# Tuning a minibinder against a Fic/DOC family protein

An isoleucine on one of the target's helices sits where both helices of the starting binder come to rest. Around it spreads a largely nonpolar surface, edged by an aspartate and a glutamine. The target is a Fic/DOC family protein from Tindallia californiensis, possibly a single domain of it, and the binder is a 64-residue miniprotein.

Target sequence: MGDILDPKIEENTNHHVTDVVNYIKGSQCATKRLRELPICNRLMKETHAILLKDVRGEEKNPGEFRRSQNWIGPSGSTLNTALYIPPNVEDMEEAMAGLEKFINEEDNLDSLIKIALIHYQFETIHPFLDGNGKIGRLLNNLFLMETGILRIDVKKNQRRVGSFLQCSIKCGK

Starting binder: MKLFLPHKRTPTAVTIDDPAEFTREVKRVARERGIDELDLPGLANIAIRVLLRQAGLPVDDDDD

A model of the two together, with the target as the first chain:
């Protein structure tokens, strides 16, 4: 990073930088919120509100699951030309409730495999009108932190590269 | 758990009865296919395929 944060830099249409800043801010807020909530649908919605605030306008319903059908496809796709059509609203809400239960139940699954399954399910349910990719990536990071996979290597962090996915964070033992 | 698959509109109910066996199988397939353990999309694809196979459900290597 060569430049410090200067308000005038935002005028250069640095949309990629803005997206990165919003993701970091959302991740920091969600991480602090974990002191009061588990990884759950409420946490996802609160974080979504932070990520999309002032970026997409209110028509994308920041902080709320969609109330209409969406779709996934190349730019310019319509419902009729989409590569994938997620569940309808009723099925989406049922699926997100089930995902929340899966996230928070105790099991003997490998943490990376569980995170991968959660990520896959979140993206296929696609519960927001916009920002699903950002929330999906953020969810992966939060899950790694909650399951302690990052905690195991905090004492040896010098051996890890600088991403949340590979770094261990240990809060104490 | 209820899975939503990209080419199906209805959820598929699956259960992981033996997490240790499931983990071993997923890791074995990932290693055979050269999938990095930190490649979460690739790992997810393998895990879903293993889930479906163990449930006796169709698994198609070639879509459509």
């Amino acid at each position: 990073m060569g430049d410090i944060l200067d308000p005038k830099i935002e005028e250069n249409t640095n949309h990629h930088v803005t997206d990165v800043v919003n993701y970091i801010k959302g991740s920091q807020c969600a991480t602090k919120r974990l002191r009061e909530l588990p990884i759950c649908n409420r946490l996802m919605k609160e974080t979504h509100a932070i990520l999309l605030k002032d970026v997409r306008g209110e028509e994308k319903n920041p902080g709320e699951f969609r109330r209409s059908q969406n779709w996934i496809g190349p730019s310019g796709s319509t419902l009729n030309t989409a590569l994938y059509i997620p569940p309808n609203v009723e099925d989406m809400e049922e699926a997100m409730a089930g995902l929340e239960k899966f996230i928070n139940e105790e099991d003997n699954l490998d943490s990376l495999i569980k995170i991968a399954l959660i990520h896959y399910q979140f993206e296929t349910i696609h519960p927001f009108l916009d920002g699903n990719g950002k929330i999906g990536r953020l969810l992966n990071n939060l899950f790694l932190m909650e399951t302690g996979i990052l905690r195991i290597d905090v004492k040896k962090n010098q051996r890890r590269v600088g991403s949340f996915l590979q770094c261990s964070i240990k809060c104490g033992k | 758990m209820k899975l939503f698959l990209p080419h199906k509109r209805t959820p598929t109910a699956v259960t992981i009865d033996d997490p240790a066996e499931f983990t071993r199988e997923v890791k074995r397939v990932a290693r055979e296919r050269g999938i990095d353990e930190l490649d979460l999309p690739g790992l997810a694809n393998i895990a879903i395929r293993v889930l479906l196979r163990q449930a006796g459900l169709p698994v198609d290597d070639d879509d459509d």

Every structure here, and every verdict on binding, is computed rather than measured.

Initially, the binder's first strand lies along target Q121, its first helix covers L109, D110 and I113, and its second helix reaches from L112 to Y120. Each swap changes a binder residue, and each variant is compared with the working design, the best one so far.

1. Predicted binding by the I16→Q, V26→F variant trails that of the starting design by far. Polar Q16 gives up the packing of I16 on target L109. F26 still touches target I113, but the binder adopts a different pose. Lost nonpolar contact or crowding by the ring could be responsible.

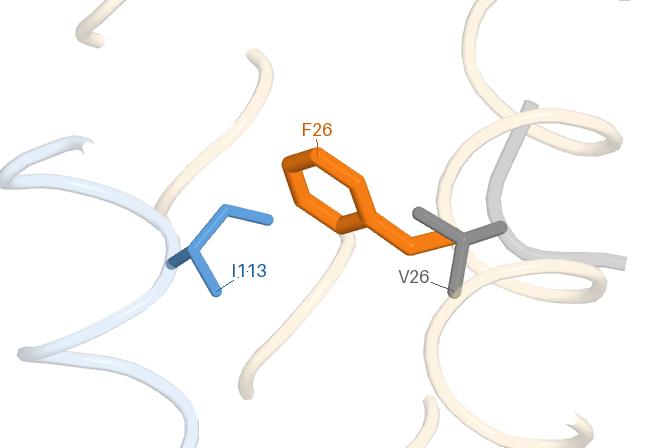
V26→F beside target I113, with the old binder laid onto the new pose, the old side chain gray, the new one orange and target residues blue. The close-ups each come from a single predicted structure, whose polar contacts are dashed; the text follows the consensus of the predictions, so the two can differ.

2. The K27→Y, L43→R variant shows greatly reduced binding in the model. Y27 trades a salt bridge with target D110 for a hydrogen bond and packing. R43 loses the leucine's hold on target L112, I113 and A116, a greasy patch that probably suits a charge poorly. The pose shifts, and neighboring contacts go too.

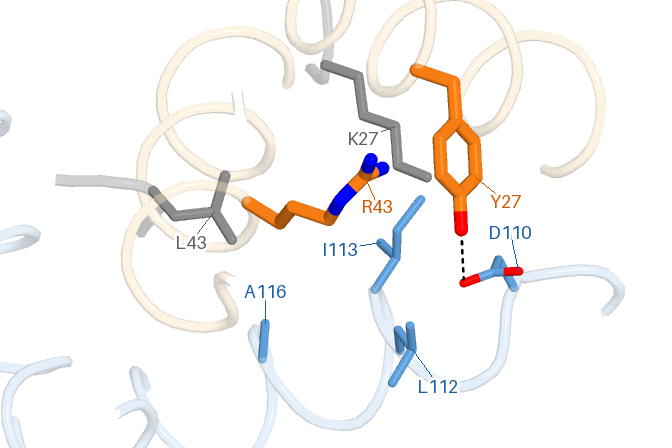
K27→Y and L43→R with target D110, L112, I113 and A116.

3. Relative to the working design, F4→A with F22→L seems to strongly disfavor complex formation. Binder F4 had packed on target P87, A95 and I125, and F22 on L109, I113 and L117. Shrinking both rings may remove too much nonpolar surface, though the modelled pose is too uncertain to say.

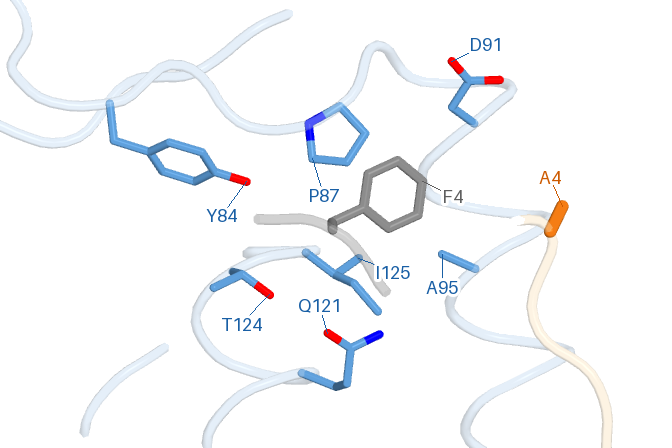
F4→A laid onto the earlier pose, near target P87, A95 and I125.

4. Binding by the L3→Y, P19→I variant is predicted to fall far below that of the working design. Binder L3 had rested on target Q121, and P19 on N108 and L109. No reliable pose emerges, so the contacts cannot explain the loss.

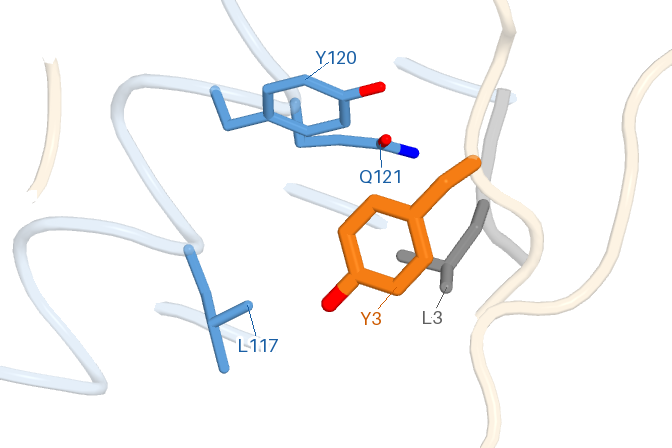
L3→Y with target L117, Y120 and Q121.

5. The K2→H, V26→F variant shows much weaker predicted binding. Histidine is usually uncharged and a poor substitute in the salt bridge from K2 to target E94, while F26 again puts a ring where valine met target I113. The model settles on no trustworthy pose, and either swap could be responsible.

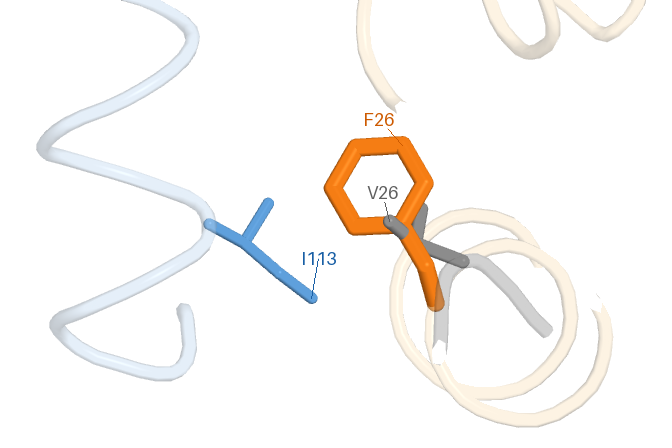
V26→F beside target I113.

6. In the model, V26→M with A44→G disfavors complex formation. M26 keeps contact with target I113, but G44 only grazes A116, where alanine had packed. Binder L43 and I48 also lose contact with target I113 and L117, respectively. Glycine may loosen the second helix as well as leave a gap.

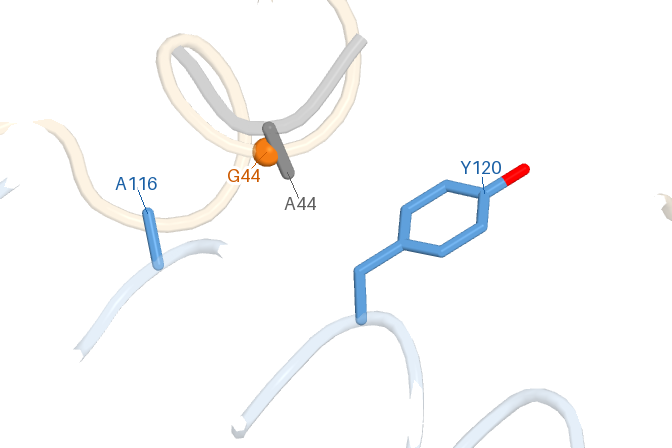
A44→G with target A116 and Y120.

7. Computed binding by the R9→G, A44→G variant trails that of the working design. Binder R9 had no steady partner, and G9 gains a backbone hydrogen bond with target I85. However, G44 again loses the packing on A116, and the shifted pose breaks the bonds from binder K2 to target E94 and Q121. Two losses with G44 suggest that the alanine's methyl group matters, without isolating it.

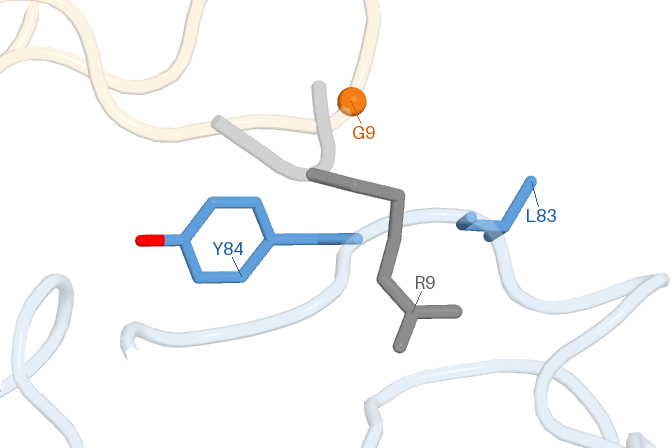
R9→G near target L83 and Y84, with the old binder laid onto the new pose.

8. The L3→F, E37→D variant shows essentially unchanged predicted binding. In a shifted pose, F3 keeps target Q121 and adds L117, while the shorter D37 almost leaves L112. The effects may cancel or both be small, but position 3 evidently can hold a ring. The starting design remains the working design.

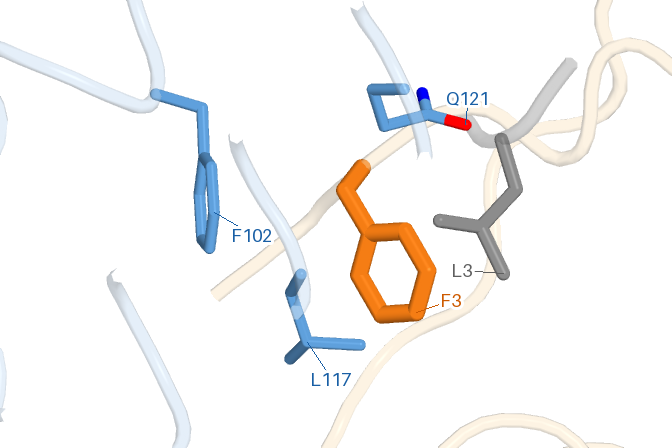
L3→F with target F102, L117 and Q121, with the old binder laid onto the new pose.

9. L5→F with I48→N is predicted to strongly disfavor complex formation. F5 packs on target Y120, which leucine had only brushed. N48 keeps Y120 but loses L117, and as the pose shifts, binder K2 loses its backbone hydrogen bond to target Q121. A polar amide may suit this nonpolar spot poorly, or the ring may displace the strand.

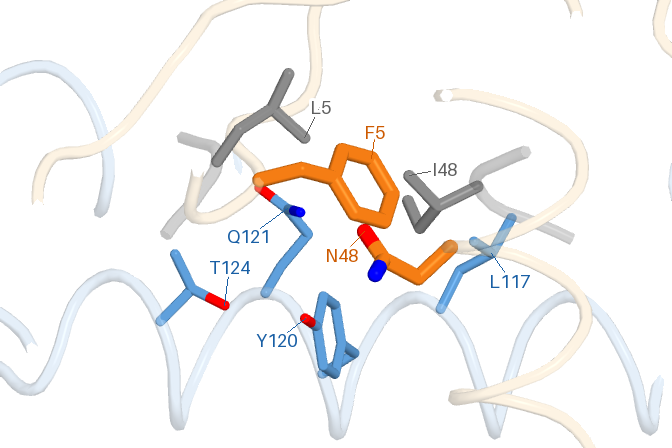
I48→N and L5→F with target L117, Y120, Q121 and T124.

10. Predicted binding by the P6→K, T23→N variant surpasses that of the working design. K6 packs on target Y84, which proline scarcely reached. N23 keeps threonine's hydrogen bond to the backbone of target D110, adds one to that of N108 and picks up L109, though binder P19 loses L109. The amide seems well suited to this loop's backbone, but the swaps share the credit. Both enter the working design.

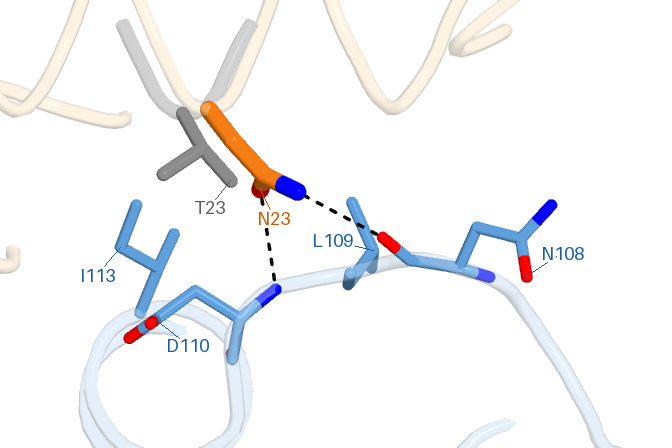
T23→N with target N108, L109, D110 and I113.

11. The L3→Q, V26→R variant shows sharply reduced binding in the model. Q3 has no steady contact where leucine lay on target Q121, and R26 moves from I113 to L112 in a different pose. Both swaps replace nonpolar packing groups with polar ones, which are plausibly costly to bury.

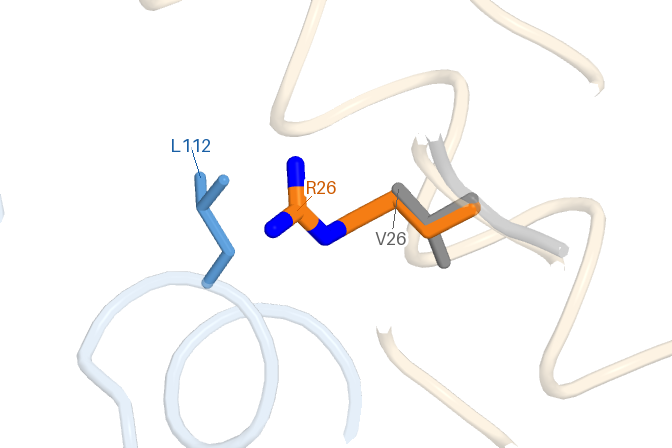
V26→R beside target L112, with the old binder laid onto the new pose.

12. Relative to the working design, R9→Q with A47→E seems to disfavor complex formation. Q9 loses arginine's faint contact with target I85, and E47 loses alanine's packing on L117. The pose shifts, taking binder L40 off target I115 and A116. A carboxylate probably fits poorly against leucine.

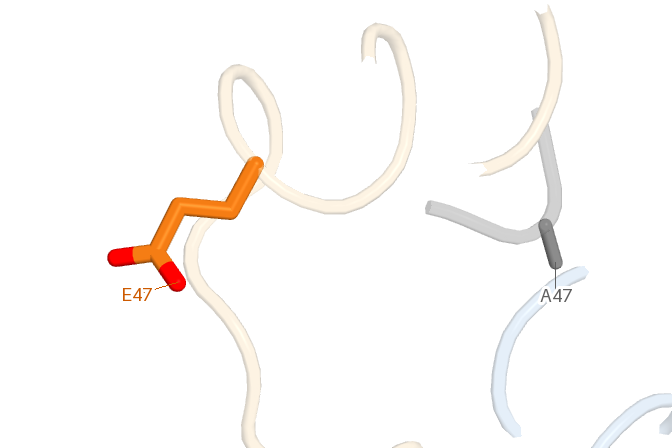
A47→E with the old binder laid onto the new pose and no target residue close enough to draw.

13. Modelled binding by the V26→I, L40→K variant falls far short of the working design's. I26 still packs on target I113, while K40 keeps A116 and N140 but loses I115. In the shifted pose, binder R9 gains hydrogen bonds to the target backbone, but K2, F4 and I16 lose contacts. The new charge is a likely cause, though the larger I26 may contribute.

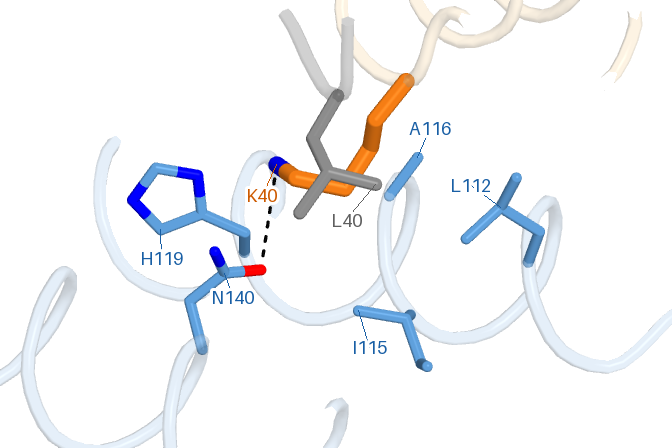
L40→K with target L112, I115, A116, H119 and N140.

14. The F4→L, L5→V variant shows improved predicted binding. L4 keeps the backbone hydrogen bond to target Q121 but gives up the ring's packing on P87, A95 and T124. V5 packs on Y120, which leucine only skimmed. Binder M1 gains target L109, and L3 gains F102 and L117, although the K2 salt bridge to E94 goes. The smaller side chains may let the strand settle better, with valine's preference for strands helping. Both swaps join the working design.

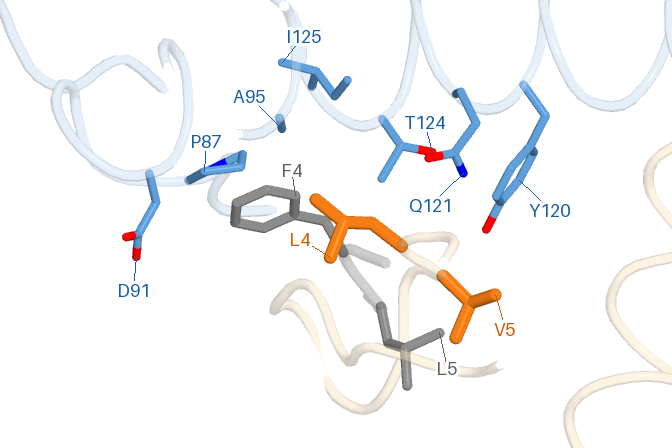
F4→L and L5→V with target P87, A95, Y120, Q121 and T124.

15. L40→I with I48→A is computed to strongly disfavor complex formation. The binder takes a different pose: position 40 moves from target I115 and N140 to L144, and position 48 from Y120 to H119. Both remain nonpolar, so shape and size appear to matter along this helix.

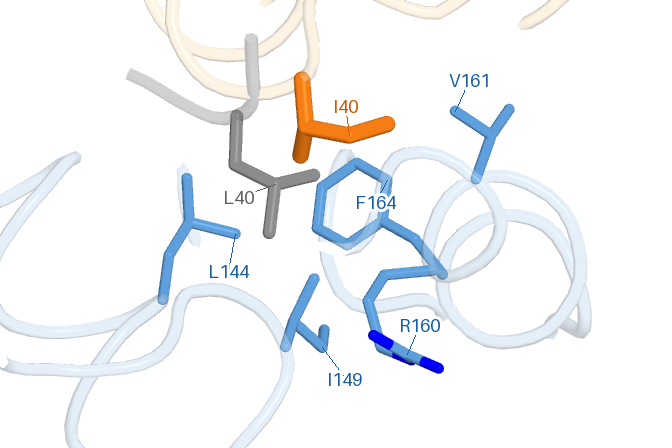
L40→I near target L144, I149, V161 and F164, with the old binder laid onto the new pose.

16. Predicted binding by the E37→S, L43→M variant resembles that of the working design. Like glutamate, S37 makes only glancing contact with target L112. M43 loses leucine's packing on L112 and only brushes I113 and A116, so the contacts do not explain the tie. Staying nonpolar may be enough here. Neither swap is kept.

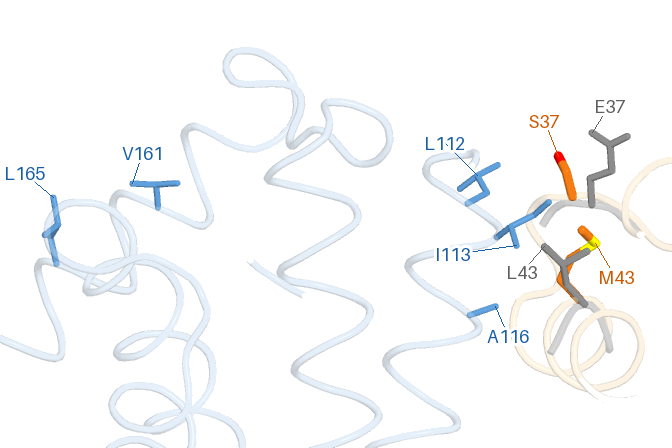
L43→M and E37→S with target L112, I113, A116, V161 and L165.

The best design overall is variant 14, which carries F4→L, L5→V, P6→K and T23→N. It has a confidently modelled interface and is predicted to bind far better than the start.

Final binder: MKLLVKHKRTPTAVTIDDPAEFNREVKRVARERGIDELDLPGLANIAIRVLLRQAGLPVDDDDD

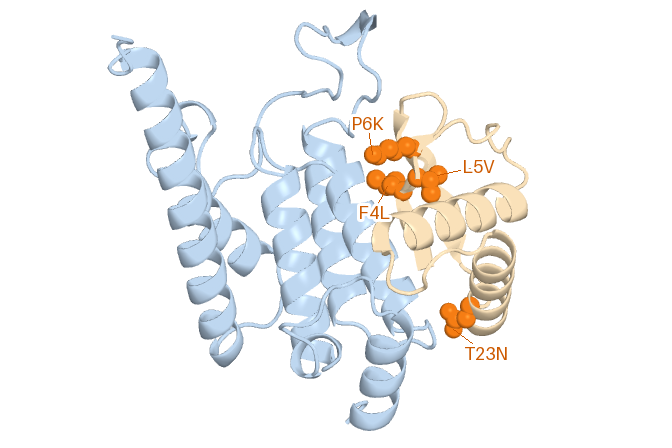
The final complex, with the target pale blue, the binder pale orange and side chains that differ from the start as orange spheres.

So what does this target want? Since swaps came in pairs, single-position preferences are inferences. The predictions favor nonpolar cover over target L109, L112, I113, I115, A116, L117 and Y120, supplied by binder I16, F22, V26, L40, L43, A44 and I48. Position 26 fares best as a compact valine, position 43 accepts leucine or methionine, and position 37 tolerates aspartate or serine. At the polar edge, the predictions favor N23 bonding to the backbone of target N108 and D110, with K27 paired to the D110 side chain.

Along the first strand, they favor leucine at 3, L4 and V5 beside target Q121 and Y120, and K6 against Y84. Binder R9 adds hydrogen bonds to the target backbone at L79, A82 and I85 in the final model. The changes to avoid, on these predictions, are charges at binder positions 26, 40, 43 and 47, polar side chains at 3, 16 and 48, extra bulk at 26, and trimming 44 to glycine or 48 to alanine.